User: The target is a bacterial ParE-like toxin domain-containing protein: MRHFASPSYWECYERLPENIRNIANKNFKLLKTNPSLPSLHLKKVKRYYSVRIGMKYRALGIGIKEGILWFWIGTHSEYDKIISQIG
The starting binder is an antibody Fv: VH: EVQLVESGGGLVQPGGSLRLSCVASGFTFSSYSMNWVRQAPGKGLEWLSYIYRSGAIIYYADSVKGRFTISRDNAKNSMYLQMNSLRAEDTAVYYCVRVRTPIVNGLITIVFESWGQGTLVTVSS VL: DIVMTQSPLSLPVTPGEPASISCRSSQSLLQFGIQKLDWYLQKPGQSPQLLIYLATIRASGVPDRFSGSGSGTDFTLKISRVEAEDVGVYYCMQSYEGFTFGQGTRLEIK

Backbone model:
């Protein structure tokens, strides 16, 4: 499974604290090499994917033919609001 | 007022090279990701490249990958497009575009809100 | 790759009458309840300007006579009463995966 990041992911990434950006970079490497690692909490809901970034952050991706395209990263509270809106 | 001014367009022969510049003013340039978009004469718009605010992340359209190189110098409030191995189909007006990132329902989106006036590149023998 | 198709390609209108422009994508542009579809206008001799983003939201300074609608793969830009200043080429653009413009719709006064 290949992993990609979109321009919108990087625009979200810019809003993150520096320490969280470092964790996100590390987790992206782990996704490529050991995606089943429990701390990642990689899961699929419909055509969307999510992973944990430290204790308080999450990332969202969509399935594409080549793998997963990550398009968003933010706080778990922002994530909860987004997920609750898909009904 | 946001201003984007492109320069460096002109007439060039096929196989030649040209370097476009975009000088920004009226905003903190280093805080914004930027794009190049072109429009062939009488034709539609084509996105070419994206560069993240730090310059570290770059994407290209397949039509120009390997031939064009986007870069930026945040100290000079400038973005560049180095165009090599030019072809007749590269004839176009080239626009410098600043991204705006609205947040709606917690999601960020990317819109092309600020455009320069464009610079004309003509590739002809 | 997402293909964006506009119709009509040429749209002559009488001033004061409504106009409608269609944009269709080869796949759904829906992402968590938002439609990743924008509209741009390029007036004669000018650079493109943003009109509508996320299918329905007017950009700052865009008159109320412009409205956007649609979802999934089918989107519409409407002008309730066309004015002379509305002449130009209208482009839809998808931002769901990369950035792709439609071919444009040229609106002209007849």
């Amino acid at each position: 499974m290949r992993h990609f990041a979109s321009p919108s992911y990087w625009e979200c990434y810019e809003r993150l604290p520096e320490n969280i950006r470092n964790i996100a970079n590390k987790n992206f490497k782990l996704l490529k090499t050991n995606p089943s690692l429990p701390s990642l909490h990689l899961k699929k809901v419909k055509r969307y994917y999510s992973v944990r970034i430290g204790m308080k952050y999450r990332a969202l991706g969509i399935g594409i033919k080549e793998g997963i395209l990550w398009f968003w990263i933010g706080t778990h509270s922002e994530y909860d609001k987004i997920i609750s809106q898909i009904g | 007022e946001v201003q984007l001014v492109e320069s460096g367009g002109g007439l060039v022969q096929p196989g030649g090279s040209l370097r476009l510049s975009c000088v920004a003013s009226g905003f903190t340039f280093s805080s914004y990701s930027m794009n190049w978009v072109r429009q062939a004469p009488g034709k539609g718009l084509e996105w070419l490249s994206y560069i993240y605010r730090s310059g570290a992340i770059i994407y290209y359209a397949d039509s120009v990958k390997g031939r064009f190189t986007i870069s930026r110098d945040n100290a000079k409030n400038s973005m560049y497009l180095q165009m090599n191995s030019l072809r007749a189909e590269d004839t176009a007006v080239y626009y410098c575009v600043r991204v705006r990132t609205p947040i709606v329902n917690g999601l960020i989106t990317i819109v092309f809100e600020s455009w320069g006036q464009g610079t004309l590149v003509t590739v002809s023998s | 790759d997402i293909v964006m198709t506009q119709s009509p390609l040429s749209l002559p209108v009488t001033p004061g009458e409504p106009a409608s422009i269609s944009c269709r994508s080869s796949q759904s542009l829906l992402q968590f309840g938002i439609q990743k579809l924008d509209w741009y206008l390029q007036k004669p001799g000018q650079s493109p300007q943003l009109l509508i983003y996320l299918a329905t939201i007017r950009a700052s300074g865009v008159p109320d006579r412009f409205s956007g609608s649609g979802s999934g793969t089918d989107f519409t830009l409407k002008i309730s009463r066309v004015e002379a200043e509305d002449v130009g080429v209208y482009y839809c653009m998808q931002s769901y995966e990369g950035f792709t413009f439609g071919q444009g719709t040229r609106l002209e006064i007849k």
How does it sit?

Model: All structures and binding changes here are computed predictions, not measurements. Numbering runs sequentially along each chain; binder residues are marked heavy or light, and unmarked residues are the target's.

The heavy loops surround the helix bearing P7, W10, E11 and E14, combining nonpolar packing with polar contacts to the glutamates. Heavy L107 reaches W72 and I82, light F32 lies against a hydrophobic patch around Y48 and F71, and light Y96 meets I62.

User: Predict the consequence of light F32I for target engagement.

Model: Probably much stronger engagement, making this the running best. In CDR-L1, isoleucine keeps the ring's contacts with Y48, F71, I82 and I86, gives up L60 and I83, and adds Q85 and a backbone hydrogen bond to Y48. Heavy N105 also gains a backbone hydrogen bond to Q85. The smaller hydrophobe may let the loops settle better.

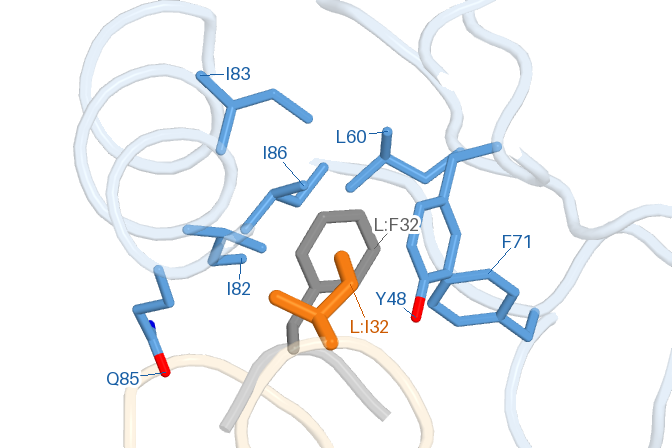
Light F32I beside Y48, F71, I82 and I86, with the old side chain gray, the new one orange and target residues blue. Throughout, dashed lines are the polar contacts of just the one model drawn; the text goes by what most predictions agree on, which may be fewer bonds.

User: Explain what heavy Y50A/Y52D does to binding.

Model: It is predicted to impair binding severely. These CDR-H2 tyrosines cover P7 and W10 and hydrogen-bond to E11 and E14. The variant cannot be placed reliably, but stripping out both rings and bringing a carboxylate near the glutamates are plausible costs.

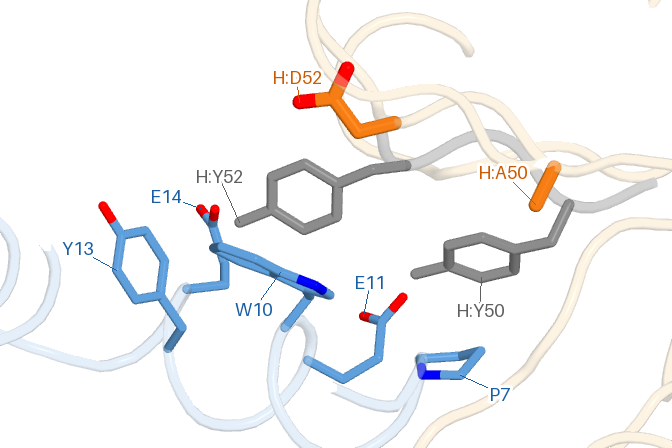
Heavy Y50A/Y52D laid onto the earlier pose, near P7, W10, E11 and E14.

User: Thinking about heavy T101D/light I32L. Worth it?

Model: Probably not; binding is predicted to fall sharply. Heavy T101, in CDR-H3, rests against E11, which could repel aspartate, while leucine changes the shape presented to the Y48 patch. With no dependable pose and neither swap tested alone, the cause stays open.

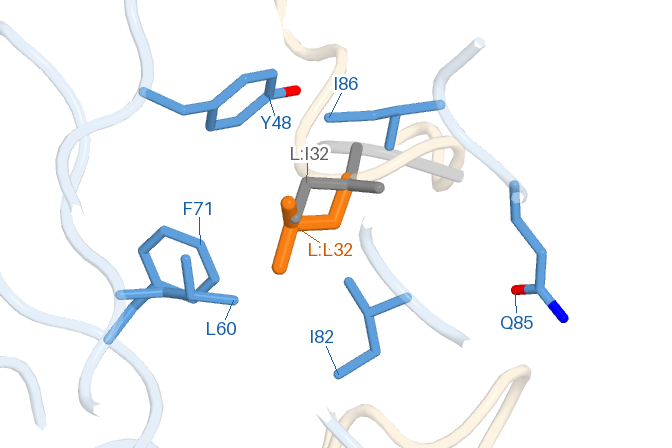
Light I32L beside Y48, F71, I82 and I86.

User: Predict how heavy S33N/Y52S affects engagement.

Model: Probably weaker engagement. Asparagine in CDR-H1 keeps the hydrogen bond to E11, and serine keeps the one to E14. However, the ring's packing against W10 and E14 disappears, and heavy Y50 loses P7 and E11. Keeping those hydrogen bonds apparently cannot offset the losses.

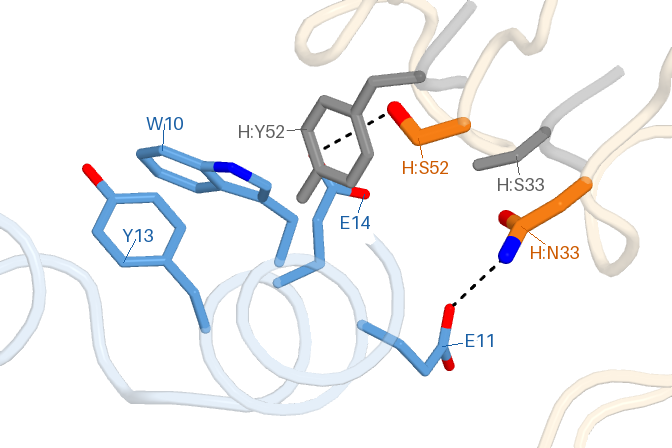
Heavy S33N/Y52S with W10, E11 and E14.

User: What does light E97N do to binding?

Model: It is expected to leave binding about unchanged, so it is not kept. This CDR-L3 swap removes a negative charge near E66 and retains L69, but loses contact with I64. The effects may cancel.

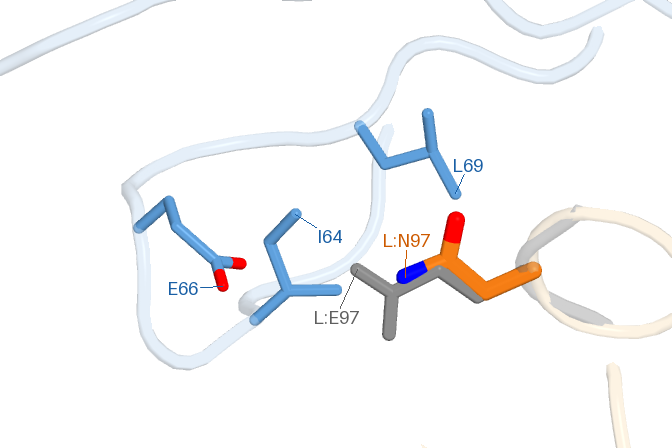
Light E97N near I64, E66 and L69.

User: Is heavy I57T/light E97N worth it?

Model: Probably, yes. A gain in binding is predicted, and both swaps join the running best. In CDR-H2, threonine preserves isoleucine's contact with W10 and adds a hydrogen bond to E14. Light N97 again touches L69. Since that swap alone was neutral, the threonine likely drives the gain, suiting a spot that is partly aromatic and partly acidic.

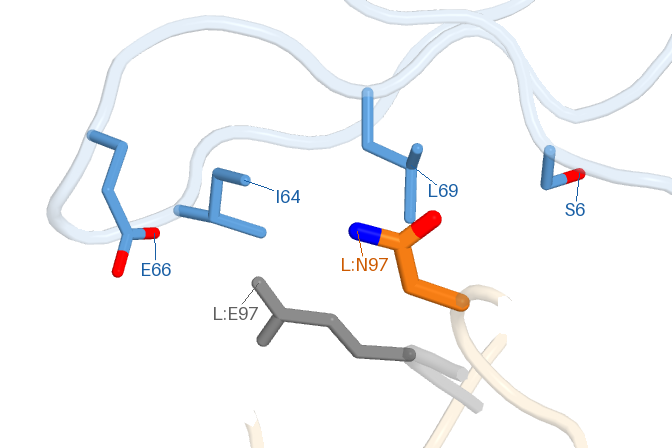
Light E97N with S6, I64, E66 and L69.

User: Predict the consequence of heavy R53Y.

Model: Probably no change in engagement, so arginine stays. Its salt bridge from CDR-H2 to E11 gives way to a tyrosine that only grazes E11 and R15. The bridge seems dispensable, perhaps because E11 has other partners.

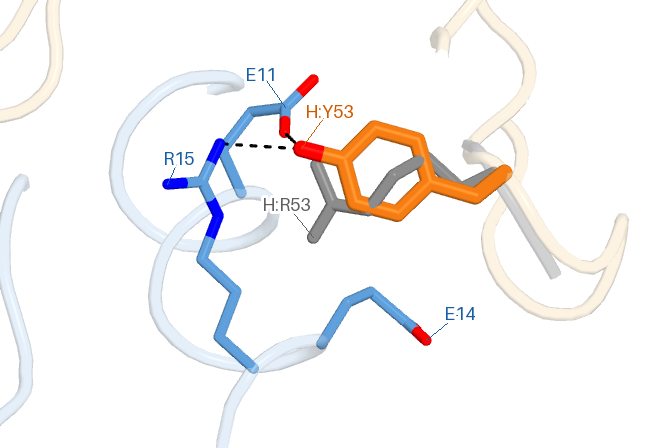
Heavy R53Y near E11, E14 and R15.

User: Explain what light I32F/N97A does.

Model: It is predicted to impair binding. Phenylalanine regains L60 and I83 and keeps the backbone bond to Y48, while alanine largely lets go of L69. Either swap could be responsible, though the first trial also suggests that the ring fits less well despite touching more residues.

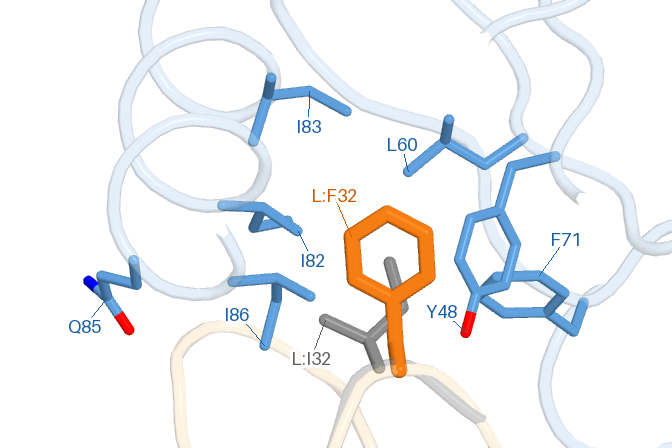
Light I32F among Y48, L60, F71, I82, I83 and I86.

User: Thinking about light Y96P. Worth it?

Model: Not for binding; no change is expected, and tyrosine stays. Its ring in CDR-L3 lies across I62, I64 and L69, whereas proline merely brushes S6 and L69. The contacts don't explain why that loss is tolerated.

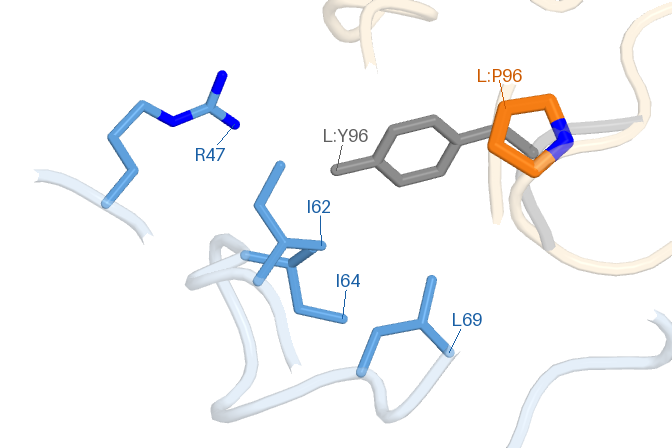
Light Y96P beside I62, I64 and L69.

User: Predict engagement with heavy S33Y/G106F.

Model: Probably far weaker. Heavy S33 hydrogen-bonds to E11, and heavy G106 in CDR-H3 skims W72 and I82. No trustworthy placement emerges for the variant. Large rings may crowd either site, and losing glycine may restrict the loop's shape.

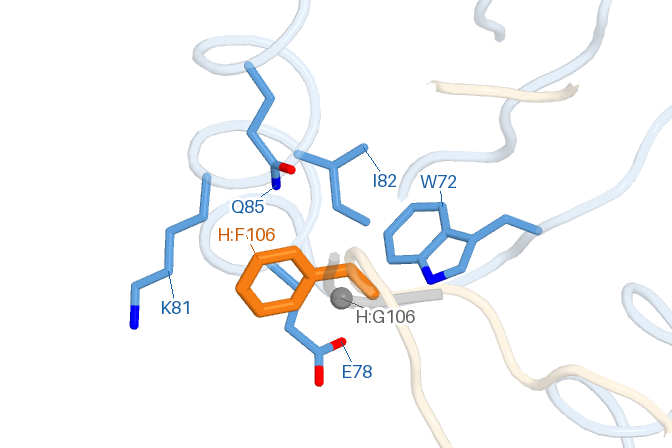
Heavy G106F laid onto the earlier pose, near W72, I82 and Q85.

User: What does heavy N105R do to binding?

Model: It leaves predicted binding essentially unchanged and is not kept. In CDR-H3, arginine preserves asparagine's packing and backbone bond with Q85 and adds another hydrogen bond there. Meanwhile light I32 loses I86 and light Y96 loses I64, possibly offsetting it.

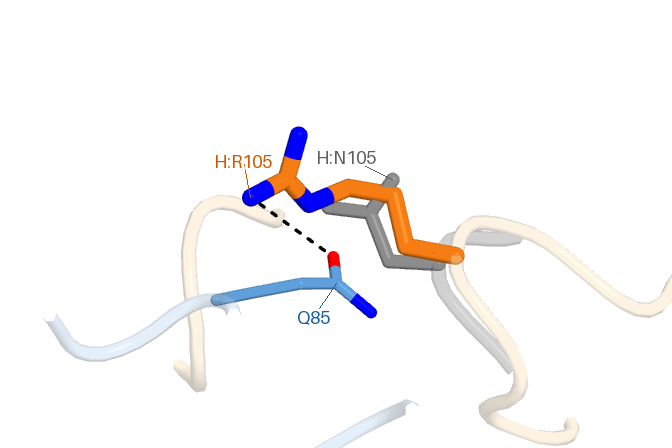
Heavy N105R beside Q85.

User: Would heavy Y52F be worth it?

Model: Not for binding; no change is expected, so tyrosine remains. Removing the hydroxyl costs a hydrogen bond to the P7 backbone, but the ring still meets P7, W10, E11 and E14. This suggests that the ring is the useful part, consistent with the losses in the pairs containing serine or aspartate here.

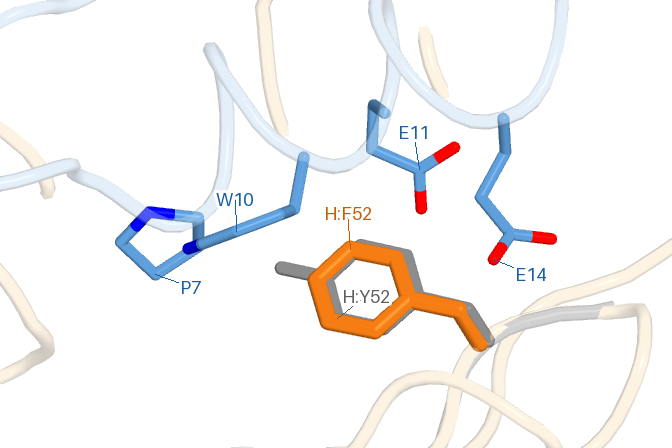
Heavy Y52F against P7, W10, E11 and E14.

User: Predict the consequence of heavy T101L/light Y96F.

Model: Probably stronger engagement, and both swaps enter the running best. Leucine rests against E11 as threonine did, and phenylalanine keeps I62, I64 and L69. The unchanged contacts don't explain the gain. Each swap removes a hydroxyl, which may make burial easier, but neither can be credited separately.

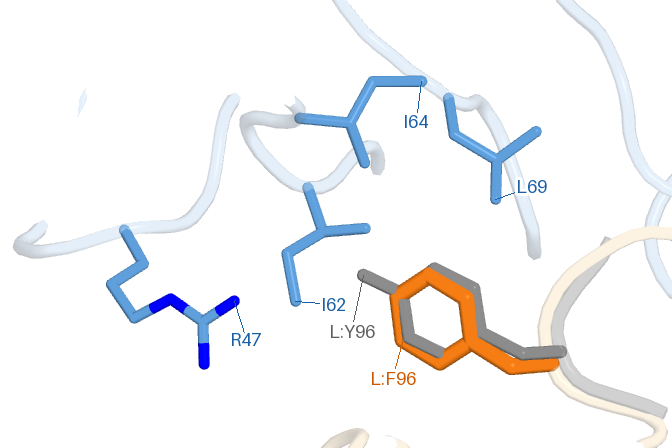
Light Y96F beside I62, I64 and L69.

User: Explain what heavy N105R/I108V does.

Model: Modelled binding stays about level, and neither swap is kept. Arginine again adds a hydrogen bond to Q85. Further along CDR-H3, the shorter valine holds C12 but loses E11 and R15, so some trimming seems tolerable there.

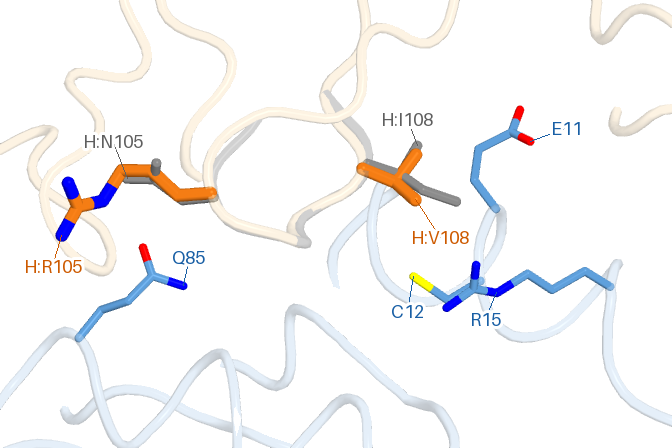
Heavy N105R/I108V with E11, C12, R15 and Q85.

User: Thinking about heavy I58K/N105R. Worth it?

Model: Not for binding; no change is expected, and the running best stands. Neither isoleucine nor lysine at heavy 58, in CDR-H2, makes lasting contact with the target, and arginine's extra bond to Q85 brings no evident benefit.

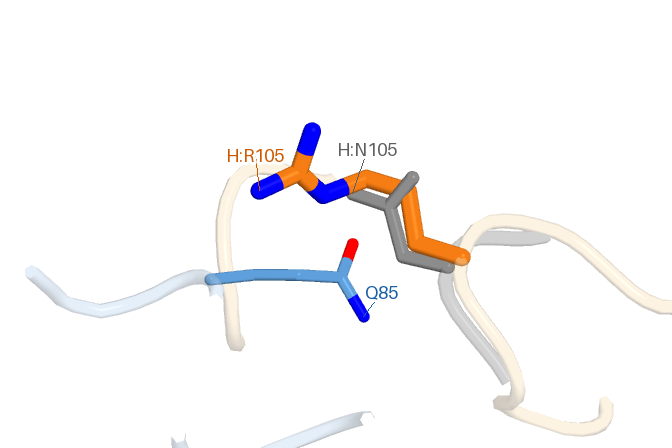
Heavy N105R next to Q85.

User: Predict how light F96P/F99H affects engagement.

Model: Probably much weaker engagement. Proline gives up the packing across I62, I64 and L69, and histidine, also in CDR-L3, scarcely reaches P7, where phenylalanine sat. Heavy Y52 loses P7 and W10 too. Proline was tolerated earlier, which casts suspicion on the more polar histidine or the combination, although the background has since changed.

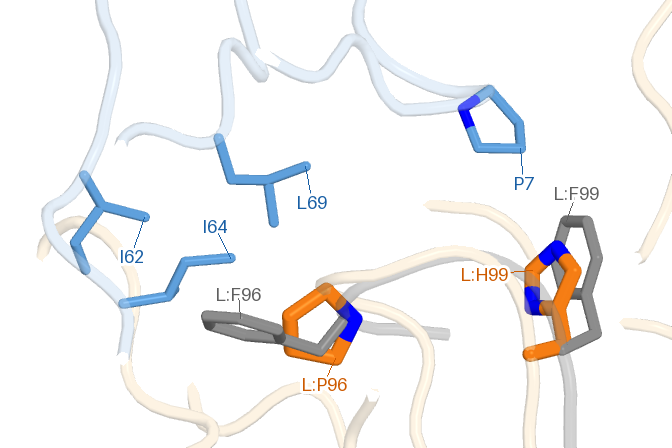
Light F96P/F99H near P7, I62, I64 and L69.

User: What does heavy N105R alone do to the current running best?

Model: It is predicted to leave binding unchanged, so asparagine stays. The extra hydrogen bond to Q85 forms with no losses elsewhere this time, suggesting that it is simply worth little, perhaps because water serves Q85 just as well.

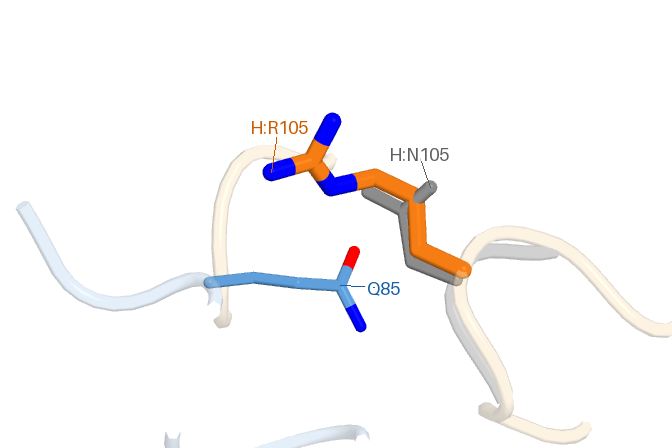
Heavy N105R with Q85.

User: Is heavy P102I/N105R worth it?

Model: Not for binding; no change is expected, and neither is kept. Heavy 102 in CDR-H3 has no stable target contact as proline or isoleucine. Arginine touches Q85 without asparagine's backbone bond, and heavy I108 loses R15, apparently at little cost.

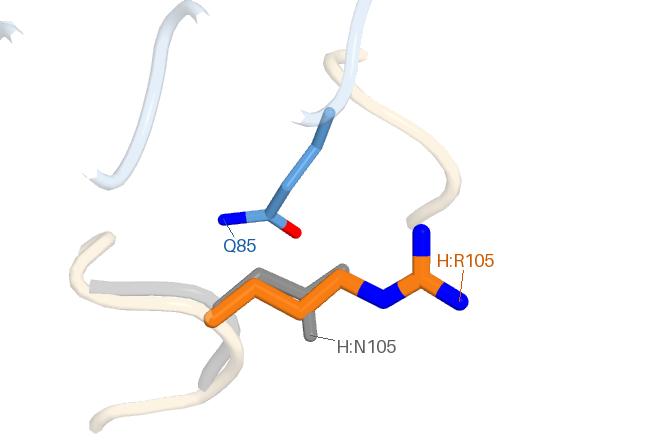
Heavy N105R alongside Q85.

User: Which design is best overall?

Model: The one carrying heavy I57T/T101L and light F32I/Y96F/E97N, predicted to bind far better than the start, with a confidently modelled interface: VH: EVQLVESGGGLVQPGGSLRLSCVASGFTFSSYSMNWVRQAPGKGLEWLSYIYRSGATIYYADSVKGRFTISRDNAKNSMYLQMNSLRAEDTAVYYCVRVRLPIVNGLITIVFESWGQGTLVTVSS VL: DIVMTQSPLSLPVTPGEPASISCRSSQSLLQIGIQKLDWYLQKPGQSPQLLIYLATIRASGVPDRFSGSGSGTDFTLKISRVEAEDVGVYYCMQSFNGFTFGQGTRLEIK

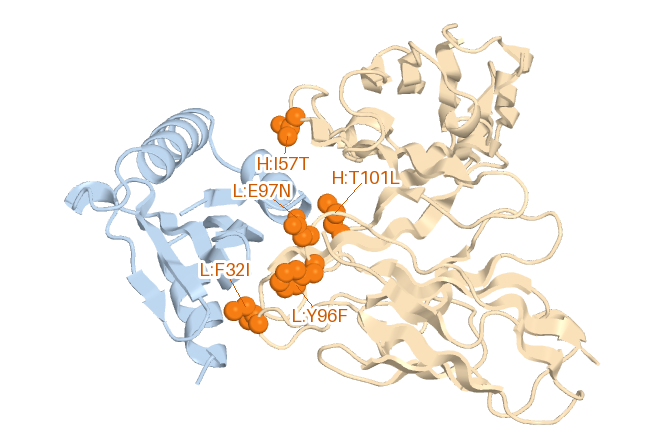
The final complex, with the target pale blue, the binder pale orange and side chains that differ from the start as orange spheres.

User: What does this target want from a binder?

Model: The predictions favor well-fitted hydrophobic packing, with hydrogen-bond donors facing E11 and E14. The clearest preference is isoleucine over phenylalanine at light 32, against Y48, F71, I82 and I86. Around the P7 helix, they favor an aromatic ring at heavy 52 and threonine at heavy 57. Paired trials also support keeping heavy S33, heavy Y50 and light F99, and adopting heavy L101 with light F96. Heavy L107 and heavy I110 supply further packing but are untested.

The changes to avoid, all inferred from paired swaps, are removing rings around P7 and W10, placing aspartate near E11 or E14, and adding bulk at heavy 33 and 106 together. An extra hydrogen bond to Q85 offers no predicted gain.